# Editing a nanobody against a Selenomonas DUF739 protein

The binder covers a patch of helices and loops, mixing nonpolar side chains with polar groups, on a DUF739 domain-containing protein from Selenomonas. Nothing here has been made or assayed: both structures and binding effects are computed.

Target sequence, possibly a single domain: MGAQFNYNKLKGRIVEKLGSQTALATQMGISAITLTQKLKGRVAFKNDEILHMSRILDIPSNDIPVYFFCNED

Starting nanobody: QVQLQESGGGLVQPGGSLRLSCAASGTNSRLNPAGWYRQAPGKERELVASINSRGKTLYAESVEGRFTISRDNVKNTLYLQMNSLKPEDTAMYYCRDLRRNSWGQGTQVTVSS

The two are predicted to dock like this:
């Protein structure tokens, strides 16, 4: 079991830009179940997924680590 | 209050190497998570590399395989090893304490023959 991850800022951005996590999963080309497991910290985000999500969510380069790196313990 | 001081910049020939350091001082300072950013003249500041509390790293595509971020938690020091430097790496390099959202003053890296 990995450390507990808190992606609350990322989840907030997902709702703000797309309205739902399901909408994000569709745009990423992955299942909603897969995205849920990643947001719970059960499966890690790959670096290419982080960059892809950042483009979809309009996250500037400066802010990528704020959304993906600051909420891990 | 956390203060961040970068060092190790300078003038280097293409293909050369530099090692940047960022020392954190102040009460409870840890640089954890942290990152390196750079800003070339006339361009926006961009992420170069970051490292989280568990040691996971993320690199910009333009530096992947050439740069290595690391952290010494005992010394509260963040490092950026830059190998195979190119002229397009010329920029002011900044370290950032991601938890406190604080920045150092920067260290200039210039890659030129």

Numbering runs sequentially along each chain rather than following an antibody scheme. Each step edits the reference, meaning the best design so far, and is compared with it. All edits are in the binder's CDR loops.

## Step 1: p.Arg54Asn

What happens when CDR2 trades an arginine for asparagine?

Prediction: Affinity is essentially unchanged, and the reference stays. Both side chains rest against target Phe5, a contact that apparently needs no positive charge.

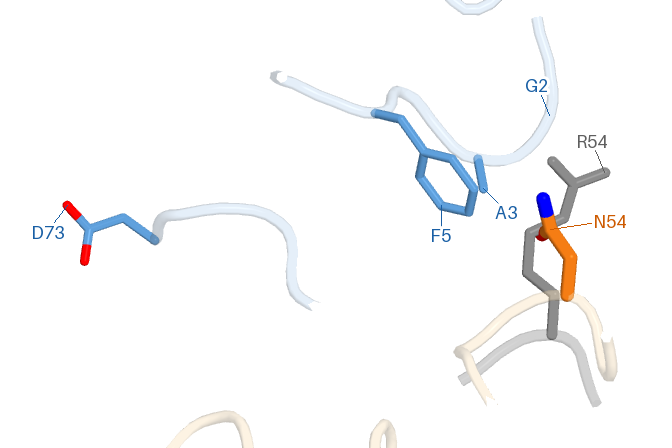
The p.Arg54Asn edit near target Ala3 and Phe5, with the old side chain gray, the new one orange and target residues blue. Dashes in these pictures mark polar contacts in a single prediction; the text follows the consensus of the predictions, so the two can differ.

## Step 2: p.Thr57Tyr

How does tyrosine fare at this CDR2 position?

Prediction: The variant is a poorer predicted binder and is dropped. The backbone of Thr57 hydrogen-bonds to target Asn47, whereas the tyrosine variant cannot be placed reliably. The ring may disturb that stretch of backbone.

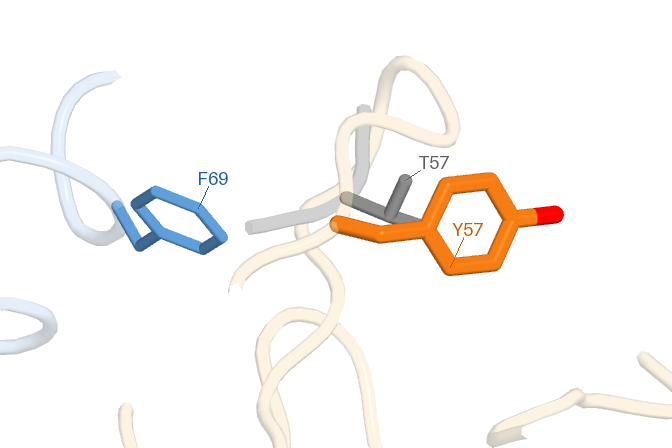
The p.Thr57Tyr edit with target Phe69.

## Step 3: p.Asn32Arg

What does a positive charge do in CDR1?

Prediction: Computed binding hardly changes, so Asn32 remains. Neither residue keeps steady contact with the target, which probably leaves the charge without a partner.

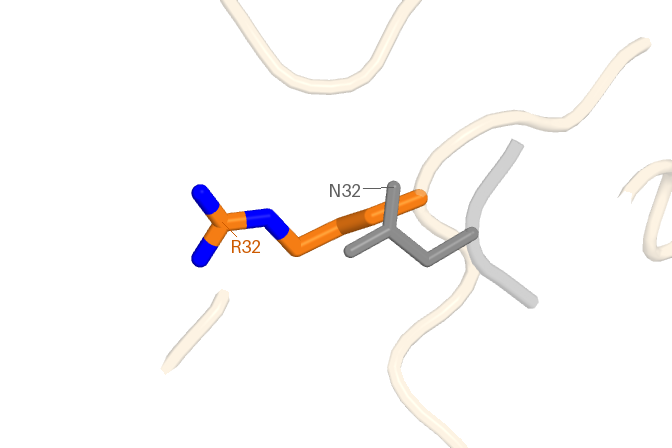
The p.Asn32Arg edit, with no target residue close enough to draw.

## Step 4: p.Lys56Gln

What follows from replacing a CDR2 lysine with a neutral amide?

Prediction: The design is predicted to bind more tightly and becomes the reference. Like lysine, glutamine hydrogen-bonds to target Asn47 and the Phe45 backbone while lying against Phe69. Binder Arg96 loses its bond to the backbone of target Asn62. The contacts do not explain the gain, though a neutral group may be easier to bury here.

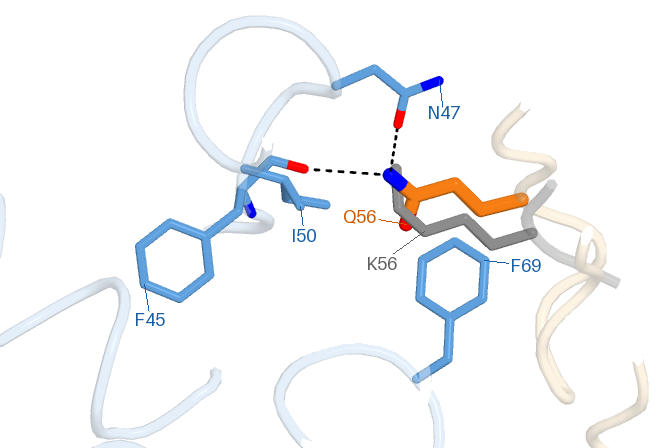
The p.Lys56Gln edit with target Phe45, Asn47 and Phe69.

## Step 5: p.Ser50Lys

What if a CDR2 serine becomes lysine?

Prediction: Predicted affinity is far lower, and serine stays. Ser50 nestles against target Pro65 and Phe69, while lysine leaves the binding orientation uncertain. A long, charged chain probably fits poorly against these nonpolar rings.

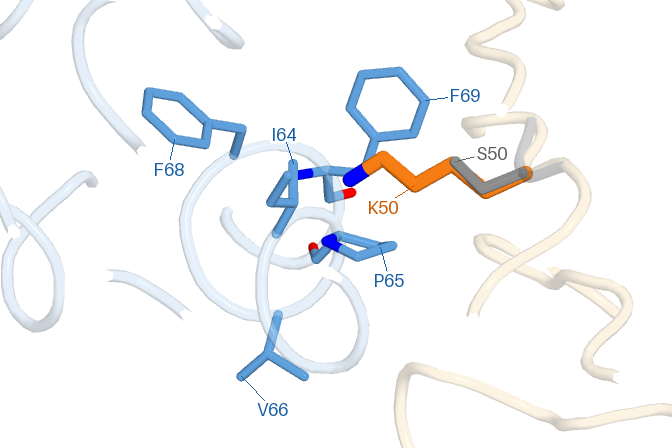
The p.Ser50Lys variant laid onto the earlier design's pose, with target Pro65 and Phe69.

## Step 6: p.Gln56Met

How does methionine compare with glutamine in CDR2?

Prediction: Modelled affinity is about equal, so Gln56 is kept. Methionine still touches target Phe69 but gives up the hydrogen bonds to Phe45 and Asn47, and binder Thr57 also releases Asn47. New contacts may compensate: binder Leu47 reaches target Ser61, and binder Leu58 reaches target Ile50.

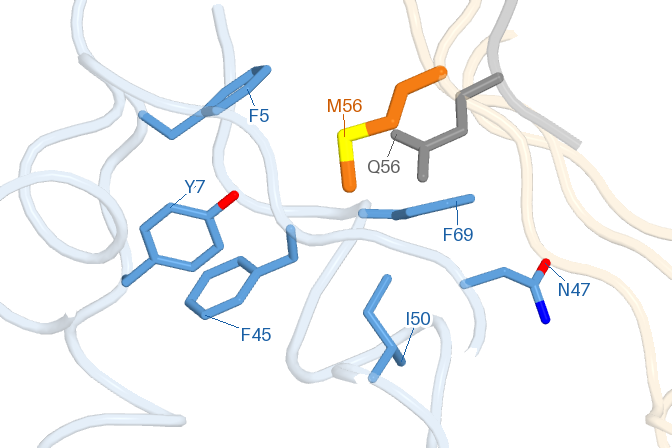
The p.Gln56Met edit with target Phe45, Asn47 and Phe69.

## Step 7: p.Ile51Leu

What comes of moving a side-chain branch in CDR2?

Prediction: The edit is computed to be unfavorable and is discarded. Both isomers only graze target Phe69, so the contacts offer no explanation. Isoleucine may support the loop's shape better.

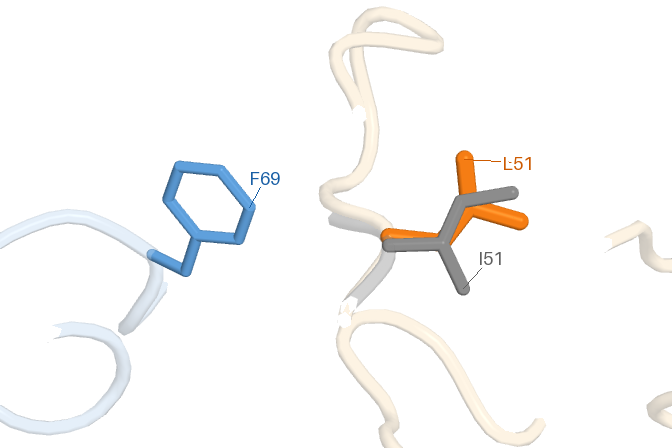
The p.Ile51Leu edit with target Phe69.

## Step 8: p.Pro33Glu

How does glutamate do in place of the CDR1 proline?

Prediction: It is predicted to impair binding severely, and proline remains. Pro33 lies against target Phe69 and Cys70, but with glutamate no dependable arrangement emerges. A larger, charged group plausibly suits this nonpolar spot poorly.

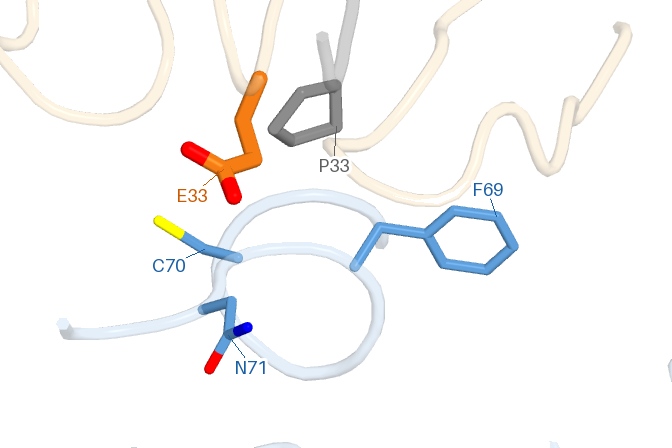
The p.Pro33Glu edit with target Phe69, Cys70 and Asn71.

## Step 9: p.Ser50Asp

What does a short acidic side chain do at this CDR2 site?

Prediction: The variant is predicted to bind much more weakly and is set aside. Serine's fit against target Pro65 and Phe69 gives way to an uncertain complex. Both charges fare badly, suggesting that extra bulk or buried charge matters more than the sign.

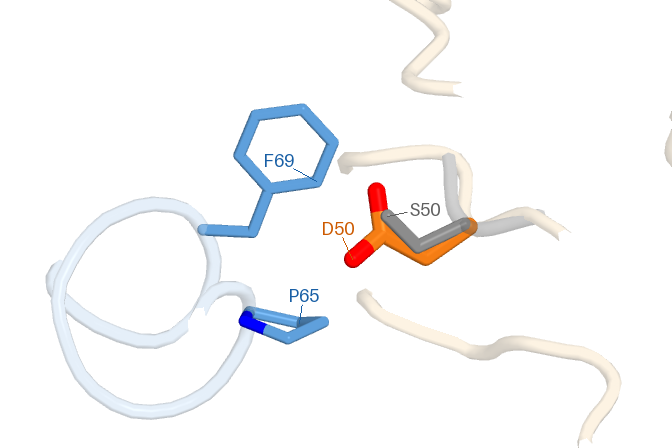
The p.Ser50Asp variant laid onto the earlier design's pose, with target Pro65 and Phe69.

## Step 10: p.Asn28Gly + p.Asn32Arg

What happens when two CDR1 asparagines change together?

Prediction: Predicted affinity is higher, and both edits enter the reference. Neither position touches the target steadily, before or after, so the cause is unclear. Arg32 alone makes little difference in step 3, hinting at a loop effect from glycine or the pairing, but Gly28 is never tried alone.

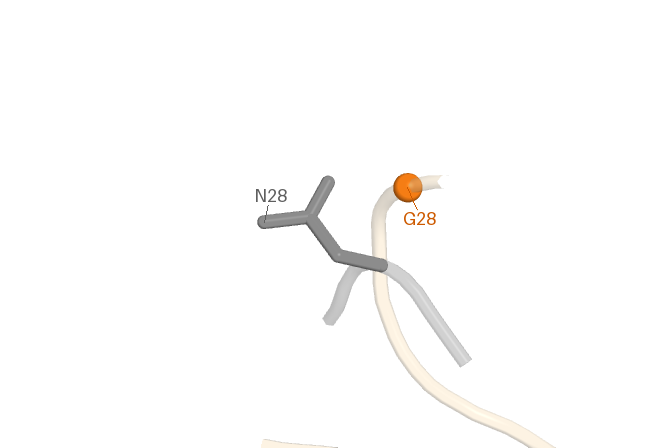
The p.Asn28Gly edit, with no target residue within drawing range.

## Step 11: p.Gln56Tyr

How does an aromatic ring compare with the CDR2 glutamine?

Prediction: Tyrosine makes a poorer predicted binder, so glutamine stays. The ring only brushes target Phe69, and the bonds to Phe45 and Asn47 disappear. Despite new contacts elsewhere, binder Arg45 and Leu47 lose backbone bonds to target Asn62. Since methionine is tolerated, the rigid ring's shape is a likelier problem than glutamine's missing hydrogen bonds.

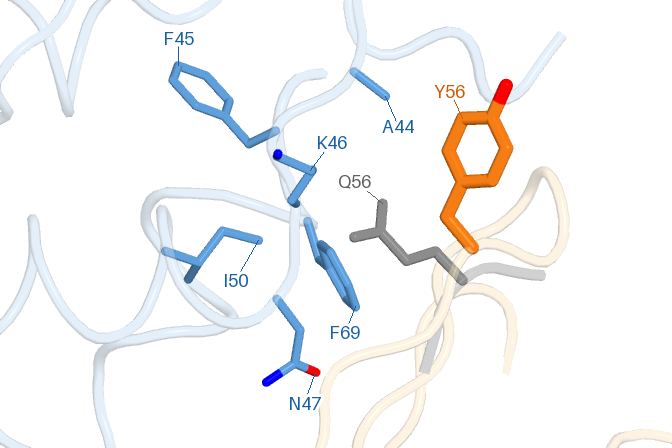
The p.Gln56Tyr edit with target Phe45, Asn47 and Phe69.

## Step 12: p.Arg54Asn

What does this CDR2 edit do in the current reference?

Prediction: Computed affinity stays level, and arginine is retained. Its salt bridge to target Glu72 is exchanged for asparagine's contact with Gly2 and hydrogen bond to the Ala3 backbone. Binder Asn52 also meets target Phe5. The trade appears even.

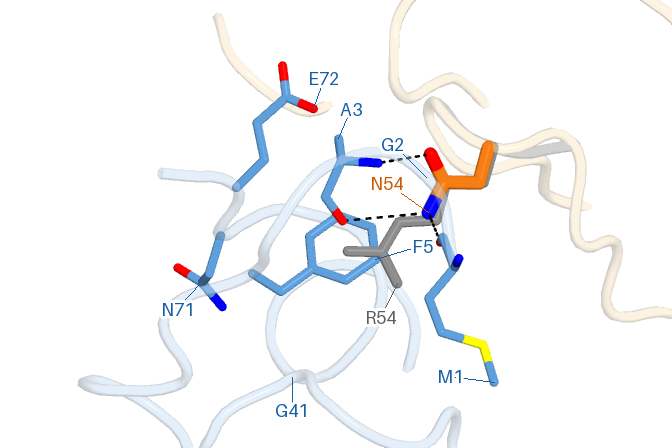
The p.Arg54Asn edit with target Gly2, Ala3 and Glu72.

## Step 13: p.Pro33Glu

How does glutamate fare now that Gly28 and Arg32 share CDR1?

Prediction: The edit is computed to be strongly unfavorable and is not kept. Proline's contacts with target Phe69 and Cys70 again give way to an unreliable placement, even with a positive neighbor.

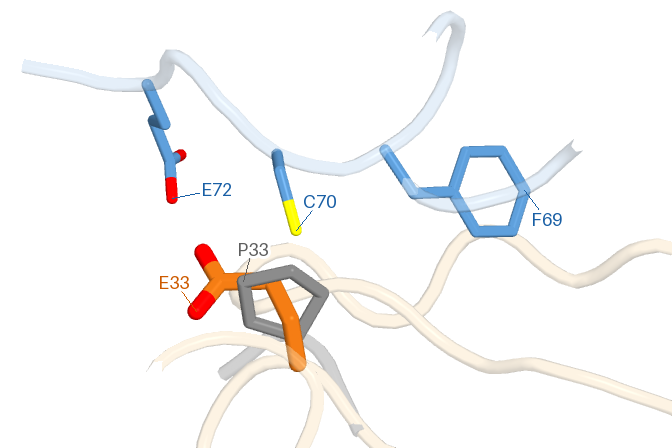
The p.Pro33Glu edit with target Phe69, Cys70 and Glu72.

## Step 14: p.Pro33Gly

What if this CDR1 position has no side chain?

Prediction: Glycine is predicted to improve binding and joins the reference. Proline's packing on target Phe69 and Cys70 is replaced by a backbone hydrogen bond to Asn71. Binder Arg32 and Ser53 also engage that asparagine, and binder Asn52 meets target Phe5, while binder Leu58 leaves target Leu51. Glycine's small size and flexibility probably let the loop approach Asn71.

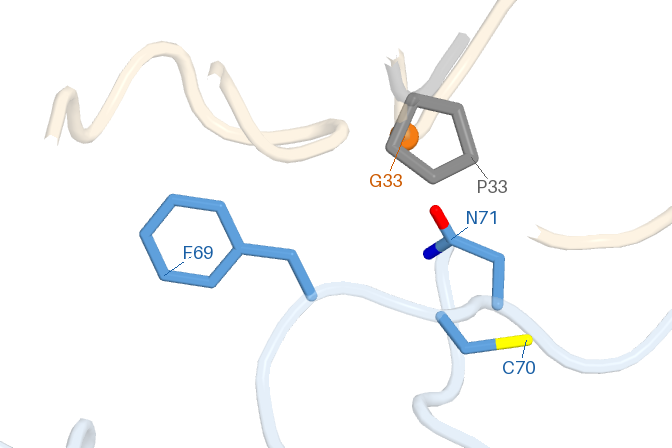
The p.Pro33Gly edit with target Phe69, Cys70 and Asn71.

## Step 15: p.Arg54Asn

What does this CDR2 swap do with Gly33 in place?

Prediction: Modelled binding is much the same, leaving the reference unchanged. Asparagine keeps the contact with target Phe5 but lacks arginine's hydrogen bond to the Gly41 backbone, which seems to contribute little.

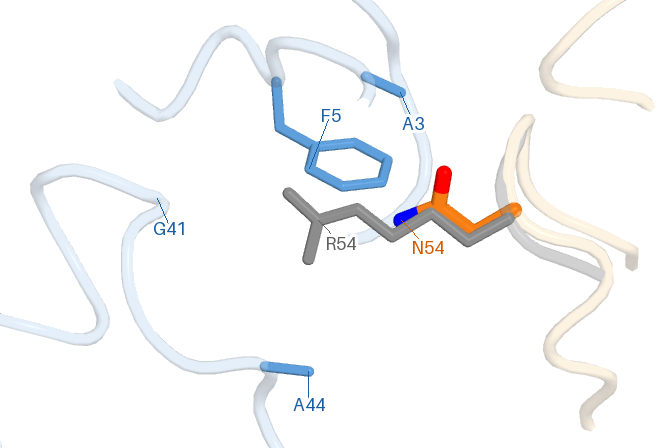
The p.Arg54Asn edit with target Phe5 and Gly41.

## Step 16: p.Leu58Tyr

What follows from turning a CDR2 leucine into tyrosine?

Prediction: The result is a far poorer predicted binder, and leucine stays. Tyrosine keeps leucine's contacts with target Asn47, Ile64 and Phe69 and adds Ile50. Other contacts appear too, but binder Arg32, Gly33 and Ser53 all lose target Asn71. The larger ring may tilt the binder away from it.

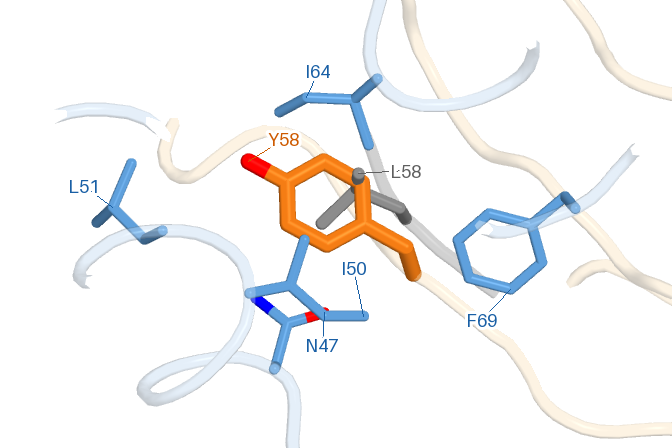
The p.Leu58Tyr edit with target Asn47, Ile50, Ile64 and Phe69.

## Step 17: p.Ser53Val

How does valine compare with serine at this CDR2 position?

Prediction: The edit is computed to be favorable and is carried forward. Serine hydrogen-bonds to target Asn71, whereas valine packs against Ala3, Phe5 and Asn71. That nonpolar coverage seems to outweigh losing both serine's bond and the one from binder Arg54 to the target's Gly41 backbone.

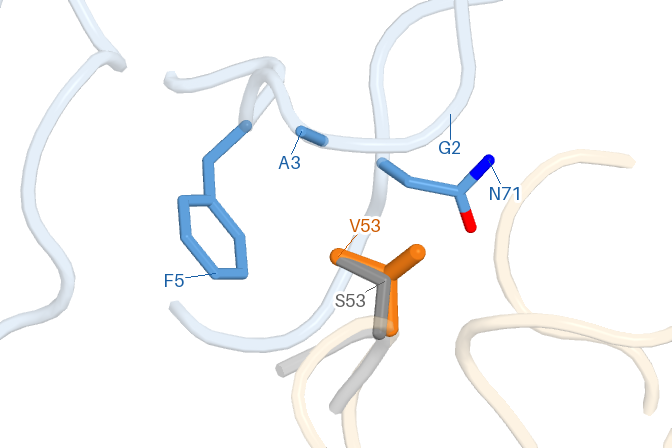
The p.Ser53Val edit with target Ala3, Phe5 and Asn71.

## Step 18: p.Gly33Lys + p.Ser50Leu

What happens with lysine in CDR1 and leucine in CDR2 together?

Prediction: The pair is predicted to bind far more weakly, and neither edit is kept. Lys33 loses glycine's bond to target Asn71 and scarcely reaches Phe69, while Leu50 retains serine's contacts with Pro65 and Phe69. The binder shifts: its Arg32 leaves target Asn71, and its Tyr37 and Arg45 release target Asn62, with Tyr37 moving to Ser61. Crowding is plausible, but neither edit can be blamed individually.

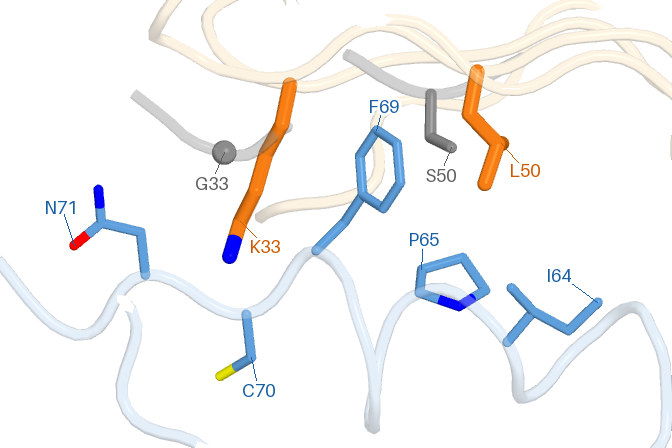
The p.Gly33Lys + p.Ser50Leu edits with target Pro65, Phe69 and Asn71.

## What this target wants from a binder

The best design carries p.Asn28Gly + p.Asn32Arg + p.Pro33Gly + p.Ser53Val + p.Lys56Gln. It is predicted to bind far more tightly than the start, with a confidently modelled interface.

Final nanobody: QVQLQESGGGLVQPGGSLRLSCAASGTGSRLRGAGWYRQAPGKERELVASINVRGQTLYAESVEGRFTISRDNVKNTLYLQMNSLKPEDTAMYYCRDLRRNSWGQGTQVTVSS

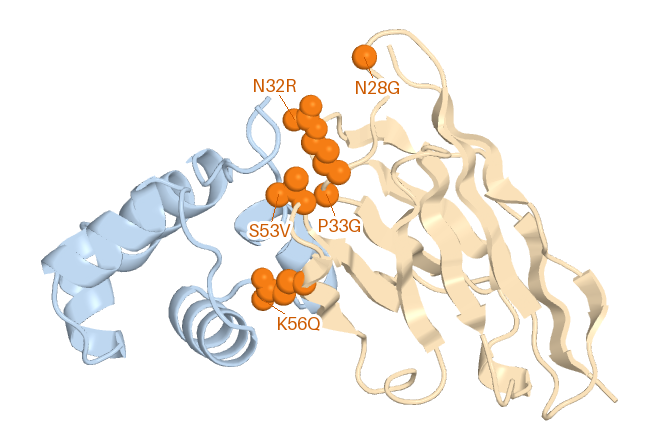
The final complex, with the target pale blue, the binder pale orange and side chains that differ from the start as orange spheres.

The predictions favor a close, uncharged fit over target Pro65 and Phe69, covered by binder Leu47, Ser50, Asn52, Gln56, Leu58 and Leu98. Around that center, binder Tyr37, Arg45 and Leu47 hydrogen-bond to target Asn62, binder Gln56 and Thr57 hold target Asn47, and binder Arg99 forms a salt bridge with target Asp73.

In CDR1, they favor Gly33, whose backbone reaches target Asn71, and Gly28 paired with Arg32. In CDR2, they favor small Ser50, compact nonpolar Val53 against target Ala3 and Phe5, and a neutral, flexible glutamine or methionine at 56. Position 54 accepts arginine or asparagine.

They disfavor charged residues at binder positions 33 and 50, leucine at 51, and tyrosine at 56, 57 or 58. Added contacts can come with lower predicted affinity, as they do here when the hold on target Asn62 or Asn71 loosens.